Interviewer: The target is a DUF4288 domain-containing protein from Gammaproteobacteria, possibly just one domain of it, and the binder is a nanobody.

Target: MLGLVKGNDQTIGFVYYCLLCGVINMDEVNRWAEKVIGENEVSDLPDYIFDLIDFKGEVTELRRLIGLFPSWECTKAQDRAVCGIAVKRGEKLSQDDVSFNEEQALEALKKHPEIEKLFRETFPFIDL

Starting nanobody: EVQLLESGGGLVQPGGSLRLSCAASGRIGSNQARAWFRQAPGKERELVSEIIGESGKLYADSVKGRFTISRDNSKNTLYLQMNSLKPEDTAVYYCNALQSSGGDVSAYWGQGTLVTVSS

Modelled complex:
Amino acid sequence: MLGLVKGNDQTIGFVYYCLLCGVINMDEVNRWAEKVIGENEVSDLPDYIFDLIDFKGEVTELRRLIGLFPSWECTKAQDRAVCGIAVKRGEKLSQDDVSFNEEQALEALKKHPEIEKLFRETFPFIDL
Amino acid sequence: EVQLLESGGGLVQPGGSLRLSCAASGRIGSNQARAWFRQAPGKERELVSEIIGESGKLYADSVKGRFTISRDNSKNTLYLQMNSLKPEDTAVYYCNALQSSGGDVSAYWGQGTLVTVSS
Repeated sequence: MLGLVKGNDQTIGFVYYCLLCGVINMDEVNRWAEKVIGENEVSDLPDYIFDLIDFKGEVTELRRLIGLFPSWECTKAQDRAVCGIAVKRGEKLSQDDVSFNEEQALEALKKHPEIEKLFRETFPFIDL
Repeated sequence: EVQLLESGGGLVQPGGSLRLSCAASGRIGSNQARAWFRQAPGKERELVSEIIGESGKLYADSVKGRFTISRDNSKNTLYLQMNSLKPEDTAVYYCNALQSSGGDVSAYWGQGTLVTVSS
């Protein structure tokens, strides 16, 4: 299951979540799309994947480009763990009003190894 | 089912400020996406700002630095603080919520609140 279409969109949902949280950047979304194309038959892929390879437009256009409402379900602790990945990568958190510090984000990541596993599986080209 | 109700729109002079609110009648998870869209006369509805999780926020380039999205989960309410308003911001503003259940995603929309920026 690729997780790229309505009714089964967890993969695109996770990618979108990571982008909005500042864990990855648009270049990394582009590279993820290249990975997806390289690993799968063209006939198995939704059209938007091919548009993402070199997309450089505003992030606000991604919902329309993708043509579905990407969603990734997680708990609050898992959300904080995703922020822990950003800290581990040396990135600044993406917003001013988060209710936790970098140490708490890293601790949440340690407590949720399934999040790190998902990230490494999704973005194997990123050295975490 | 979630029902969304916007408020806080009105007529304001250029350079003014407004604060939009969107109250939800059903439970929306804190990790679910909430957003503001707007639609100006003769134009397509466009995404203005989105909030997801604790740290995920985005803004259209045209509003960055002027608008701030926020939410109060205890009141189940989404906000949009709009400062330094311009005539180009004139539009009906809609709030949007995504609710995911068992892999299915439902999109909910409010009825909209009109913002007019004019002298």

Where does it sit?

Designer: CDR2 lies against the target's helical residues Y16, Y17, L20 and R63, while CDR1 and CDR3 meet the loop from F69 to C74. Numbering is sequential along each chain, not an antibody scheme. All structures and outcomes here are predictions, with nothing measured at the bench.

Interviewer: The first trial is E50→D/G103→D. In CDR2, E50 touches target Y16 and L20, hydrogen-bonding the former, and salt-bridges R63. G103 in CDR3 grazes target G7, D9 and E73.

Designer: Predicted affinity falls sharply, and no reliable pose emerges. The shorter aspartate may not reach E50's partners, or D103 may repel the target's nearby acids.

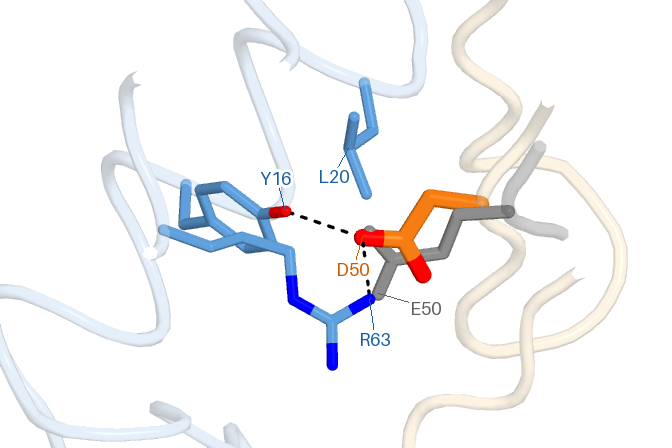
E50→D beside target Y16, L20 and R63, with the old side chain gray, the new orange and target residues blue. These views use one predicted model apiece and draw its polar contacts as dashes; some don't hold up in repeat predictions, and the text doesn't count them.

Interviewer: What about E54→Y/G56→L in CDR2? E54 hydrogen-bonds target D79 and S99, salt-bridges R80 and rests on F100; G56 brushes target L20 and C21.

Designer: It ranks far lower, with no dependable placement. Lost polar contacts or crowding at the glycine could be responsible.

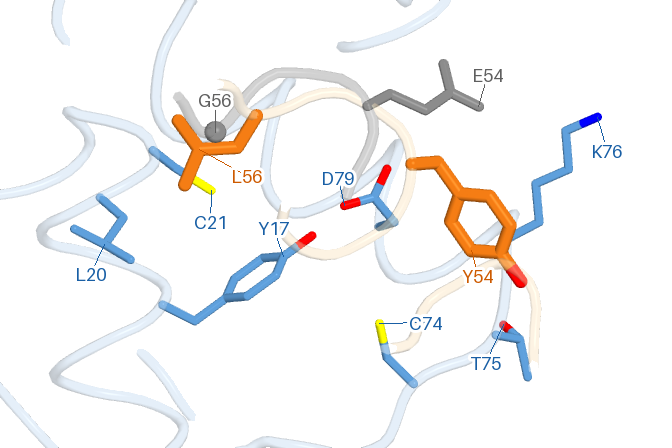
E54→Y/G56→L near target L20, C21 and D79.

Interviewer: And S55→F? This CDR2 serine only skims target L20, C21, C83 and V98.

Designer: The swap is predicted to be tolerated, ranking about level. F55 nestles against target C21, V82 and C83, and its backbone bonds to Q95. Extra contact brings no evident gain, so the starting design remains the incumbent.

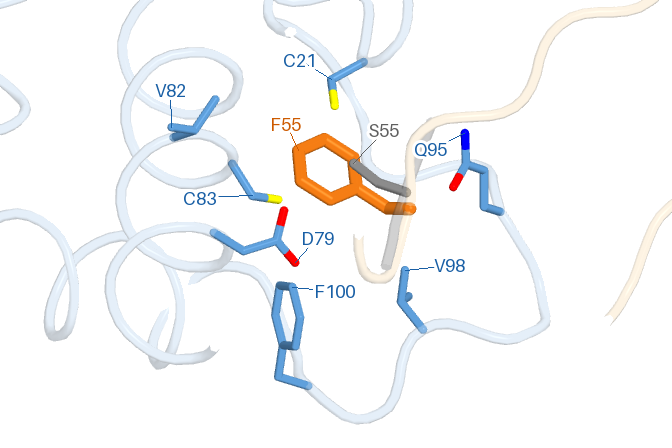
S55→F among target C21, V82, C83 and Q95.

Interviewer: Next is S55→P/G56→R/S100→R. The first two lie lightly against target L20 and C21; S100 in CDR3 touches target E73.

Designer: That scores below the incumbent. P55 meets target D97 and V98, R56 bonds to C21's backbone, and R100 salt-bridges D9 and bonds to S71. But binder E50 loses contact with target L20, so a distorted CDR2 may outweigh the additions.

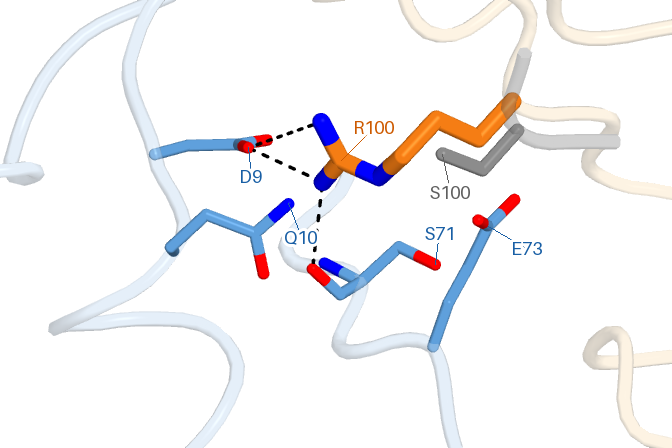
S100→R with target D9, Q10, S71 and E73.

Interviewer: How does G56→S/G103→L fare? These glycines barely reach the target, near C21 and D9 respectively.

Designer: By the model, it is far less likely to bind, and its pose is unresolved. Either site may need glycine's small size or backbone freedom.

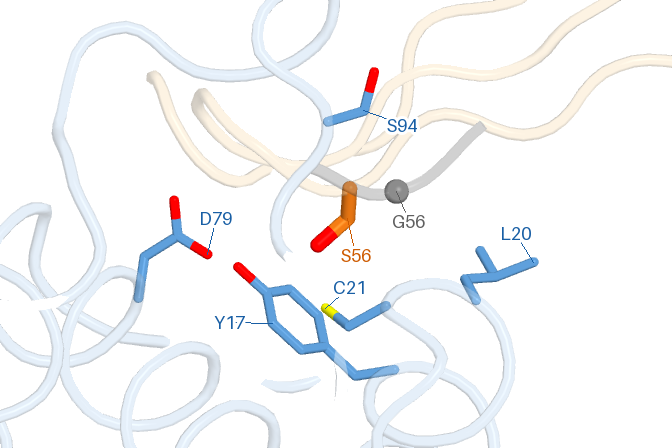
G56→S near target Y17, L20 and C21.

Interviewer: Consider A33→E/L98→D/S100→T. A33 in CDR1 grazes target R63, while CDR3's L98 and S100 lean on target F69 and E73.

Designer: Predicted affinity falls. Both new acids salt-bridge target R63, and T100 still touches E73, but binder N96 loses its hydrogen bond to R63. Burying charges, one beside an aromatic ring, may cost more than the bridges repay.

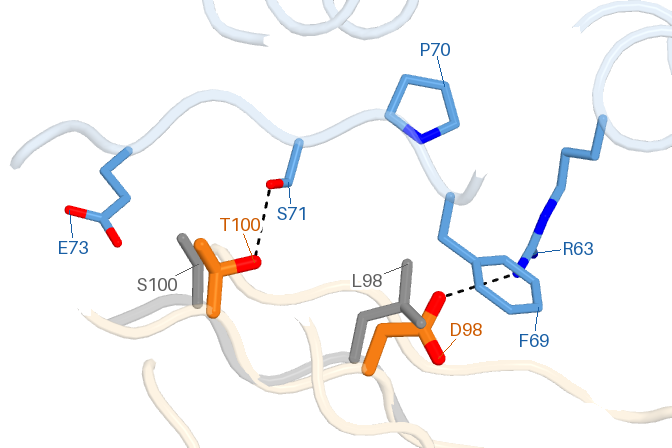
L98→D/S100→T near target R63, F69 and E73.

Interviewer: Then E50→G/L58→T? E50 holds target Y16 and R63, and L58 in CDR2 lies on target L20 and T60.

Designer: It ranks far lower and finds no trustworthy pose. Removing E50's side chain is a plausible cause, though the swaps cannot be separated.

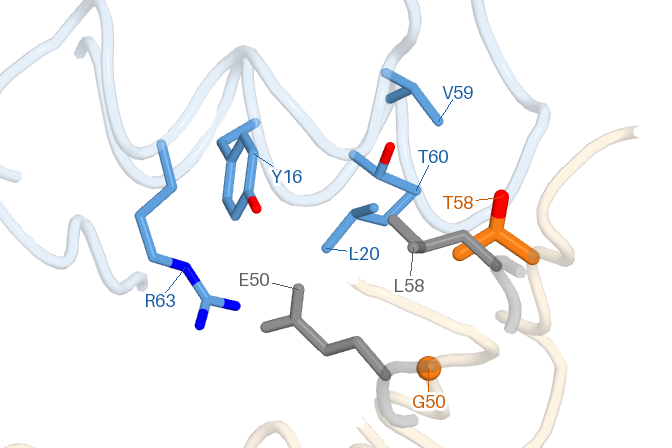
E50→G/L58→T facing target Y16, L20, T60 and R63.

Interviewer: What of L98→F/A107→F? Both CDR3 residues touch target F69.

Designer: The pair is predicted to be damaging. Both rings contact target F69, and F98 reaches S71, but binder N96 again loses its bond to target R63. The bulk may displace neighbors.

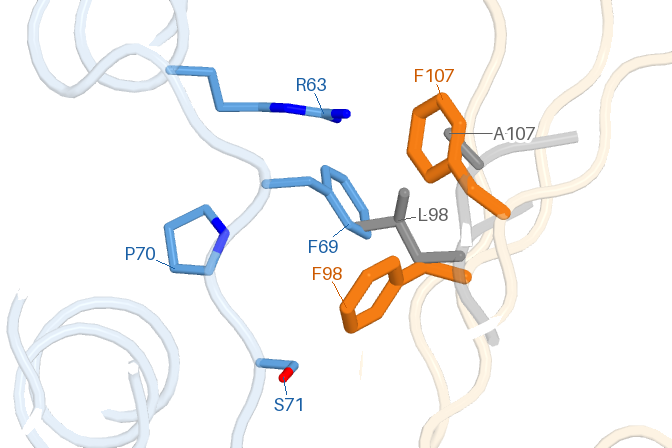
L98→F/A107→F around target F69 and S71.

Interviewer: Now E54→Q/Y59→R. E54 has its network around target D79, R80 and S99; Y59 in CDR2 hardly meets target T60.

Designer: It scores below the incumbent. R59 salt-bridges target D97, but Q54 makes only glancing contacts, and binder N31 stops leaning on target C74. The similarly sized amide seems a poor substitute for the acid.

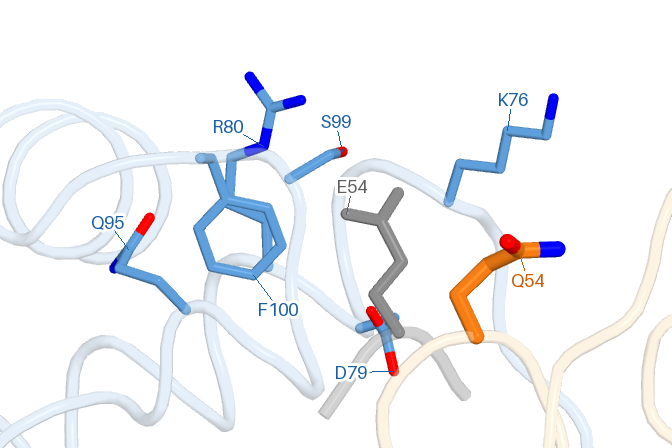
E54→Q near target D79, R80, S99 and F100.

Interviewer: And V105→S, in CDR3? The valine brushes target D9, F69 and S71.

Designer: Predicted affinity rises, making this the incumbent. S105 hydrogen-bonds target F69's backbone, binder G103 forms a backbone bond with target D9, and binder D104 settles on target G7. A small hydroxyl probably suits this polar spot and lets the loop approach.

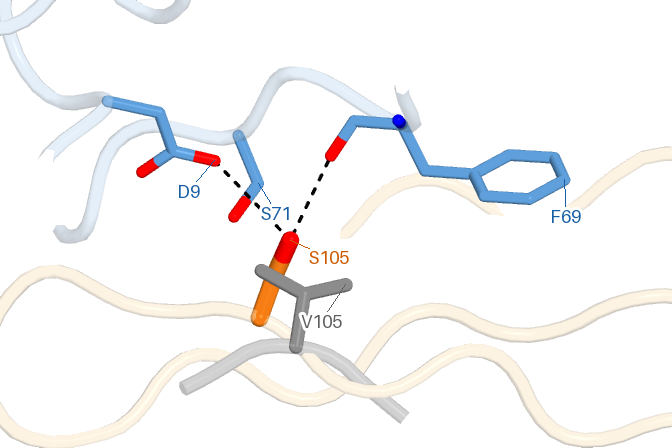
V105→S with target D9, F69 and S71.

Interviewer: On that background, E54→F? Here the glutamate bonds to target D79 and S99 and touches F100.

Designer: It ranks far lower. F54 lies against target K76 and D79 without those bonds, and binder S105 loses its bond to target F69. This lone swap suggests that a ring cannot replace the polar network.

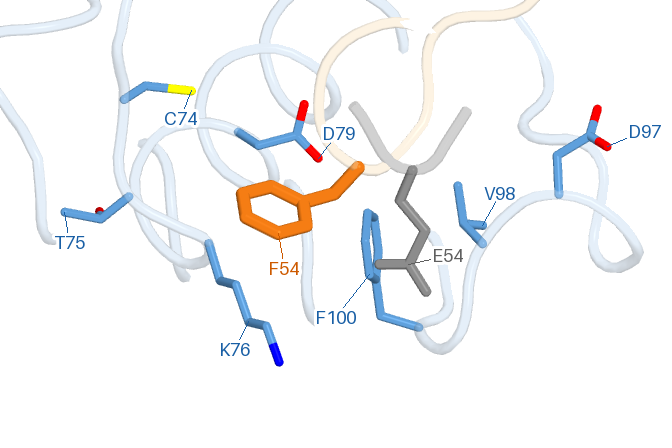
E54→F beside target K76, D79 and F100.

Interviewer: Next, L58→A/A107→P. L58 contacts target L20, V59 and T60, and A107 touches target F69.

Designer: It scores above the incumbent and replaces it. A58 barely reaches the leucine's partners, while P107 stays on target F69. Proline may stiffen CDR3, but the contacts don't explain the gain.

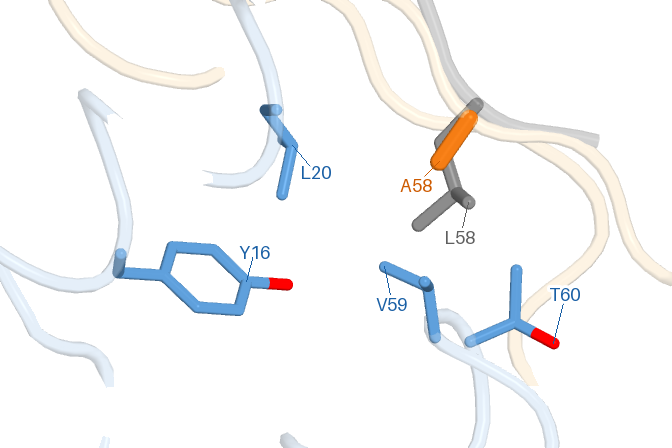
L58→A opposite target L20, V59 and T60.

Interviewer: What about A33→P/L98→V/S100→R? A33 skims target R63, L98 rests on F69, and S100 now hydrogen-bonds E73.

Designer: The combination is predicted to be advantageous, and all three carry forward. P33 meets target S71, and V98 keeps F69. R100 salt-bridges target D9, bonds to S71 and lies along Q10 and E73; binder S105 also bonds to D9. Arginine plausibly suits this acidic patch, but it appeared in a losing combination too, so credit stays shared.

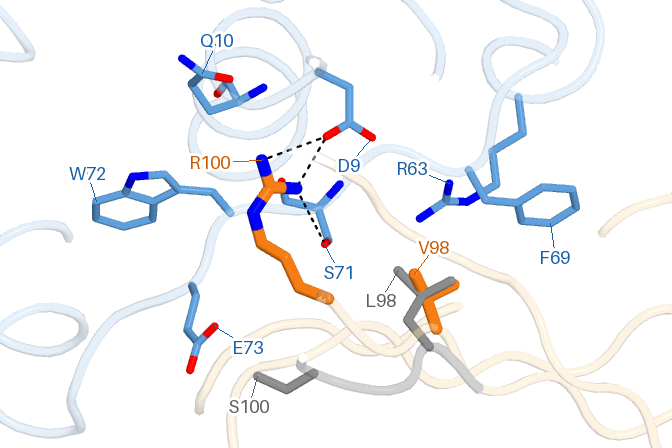
L98→V/S100→R with target D9, F69, S71 and E73.

Interviewer: And G56→F alone? The glycine still just grazes target L20 and C21.

Designer: Predicted affinity falls steeply, although F56 contacts target C21 and C83. Every variant replacing this glycine has lost ground, which suggests that the turn needs its flexibility or small size.

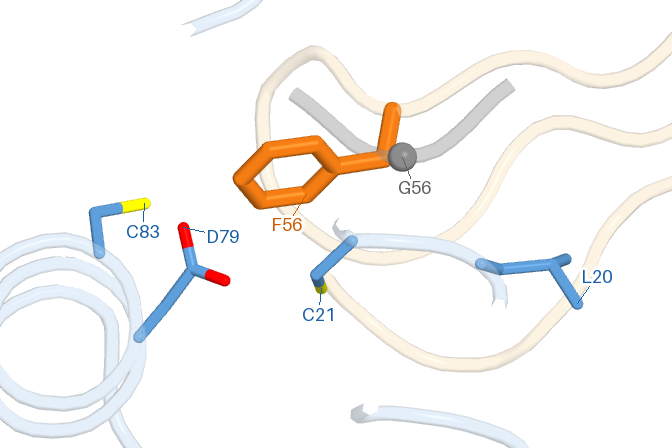
G56→F near target L20, C21 and C83.

Interviewer: Take E54→R/R100→K/S105→D. E54 bonds to target D79 and S99, R100 to D9 and S71, and S105 to K6, D9 and S71.

Designer: The model finds it much less likely to bind. K100 keeps the bridge to target D9, but R54 sits near target K76 and D105 near target D9, both like-charge pairings. Binder D104 also loses its bridge to target K6. Repulsion probably contributes.

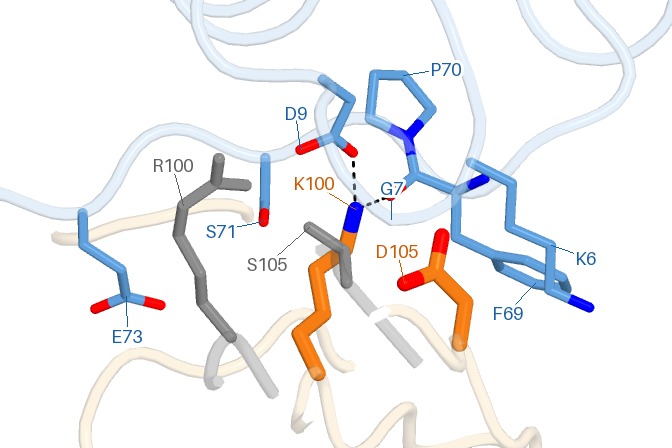
R100→K/S105→D near target K6, D9 and S71.

Interviewer: How about N31→V/Y59→N? N31 in CDR1 hydrogen-bonds the backbone of target C74 and T75; Y59 brushes target T60.

Designer: It ranks lower. V31 has no lasting contact, N59 remains peripheral, and binder Q32 and P33 both let go of target S71. CDR1 may rely on the amide, whose bonds valine cannot make.

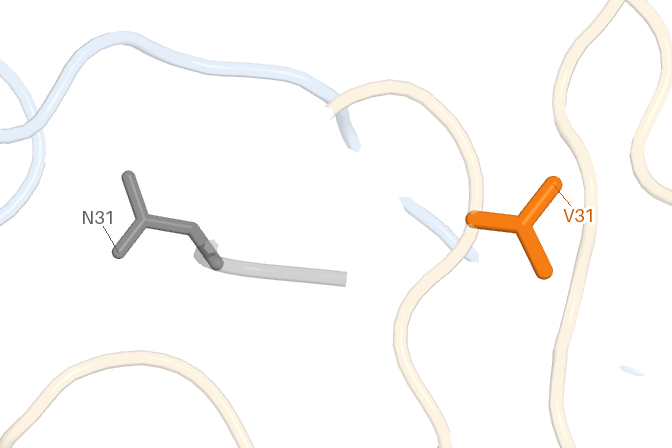
N31→V, with the old binder laid onto the new pose and no target residue close enough to draw.

Interviewer: And D104→E/S105→P/S106→Y in CDR3? D104 salt-bridges target K6 and bonds to G7, S105 bonds to K6, D9 and S71, and S106 skims K6.

Designer: It scores below the incumbent. E104 keeps the bond to target G7 but not the bridge, P105 merely touches D9, and Y106 finds no steady partner. Proline lacks both hydroxyl and backbone NH, which likely weakens the network.

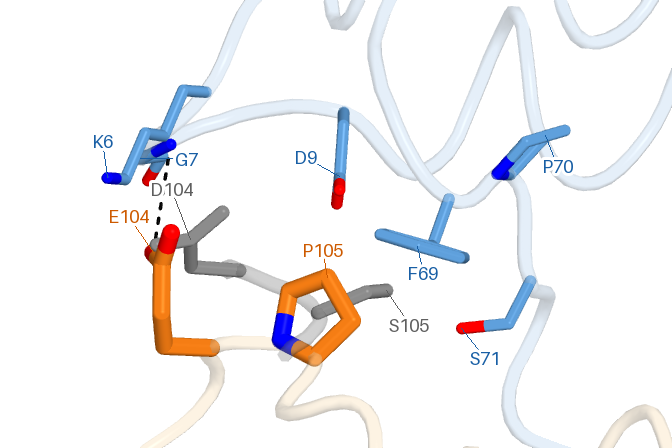
D104→E/S105→P by target K6, G7, D9 and S71.

Interviewer: What happens with E50→R/R100→L/P107→L? E50 bridges to target R63, R100 bridges to D9, and P107 rests on F69.

Designer: It is predicted to be severely damaging, with no credible pose. Both bridging side chains are gone, and R50 would presumably face the target's positive R63.

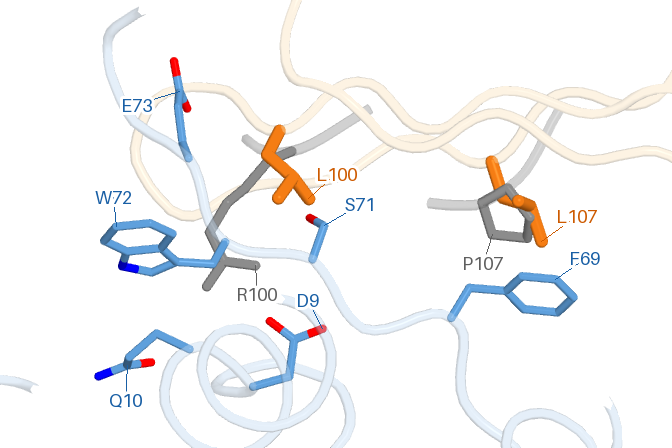
R100→L/P107→L near target D9, F69 and E73, laid onto the earlier design's pose.

Interviewer: Which design is best overall?

Designer: The one carrying A33→P/L58→A/L98→V/S100→R/V105→S/A107→P. It ranks far above the start, with a confidently predicted interface.

Final nanobody: EVQLLESGGGLVQPGGSLRLSCAASGRIGSNQPRAWFRQAPGKERELVSEIIGESGKAYADSVKGRFTISRDNSKNTLYLQMNSLKPEDTAVYYCNAVQRSGGDSSPYWGQGTLVTVSS

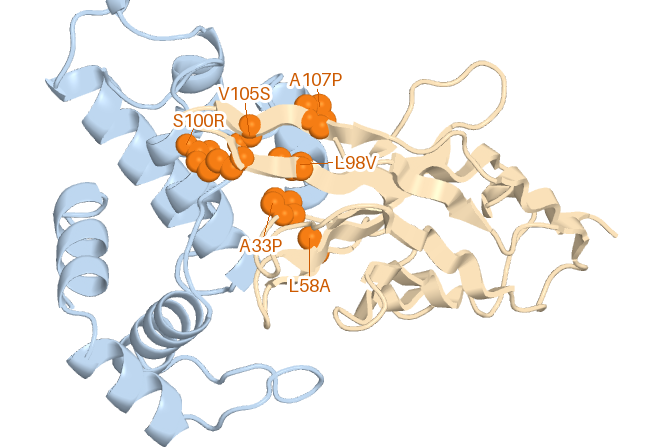
The final complex, target pale blue and binder pale orange, with side chains that differ from the start as orange spheres.

Interviewer: So what does this target want?

Designer: In CDR2, the predictions favor glutamate at 50 for target Y16 and R63, glutamate at 54 for target S99, and glycine at 56. Only the last two were changed alone. Binder position 58 needs no large side chain.

In CDR3, they favor serine at 105, the one isolated gain, within a polar network where binder R100, G103 and D104 engage target K6 through Q10 and S71. Compact nonpolar residues at 98 and 107 suit target F69. In CDR1, N31's amide holds the target's backbone at C74 and T75.

They disfavor rings at binder positions 54 and 56 and, on evidence from combined swaps, extra bulk or charge against target F69 and like charges facing each other. Added contacts seldom pay when existing hydrogen bonds are lost.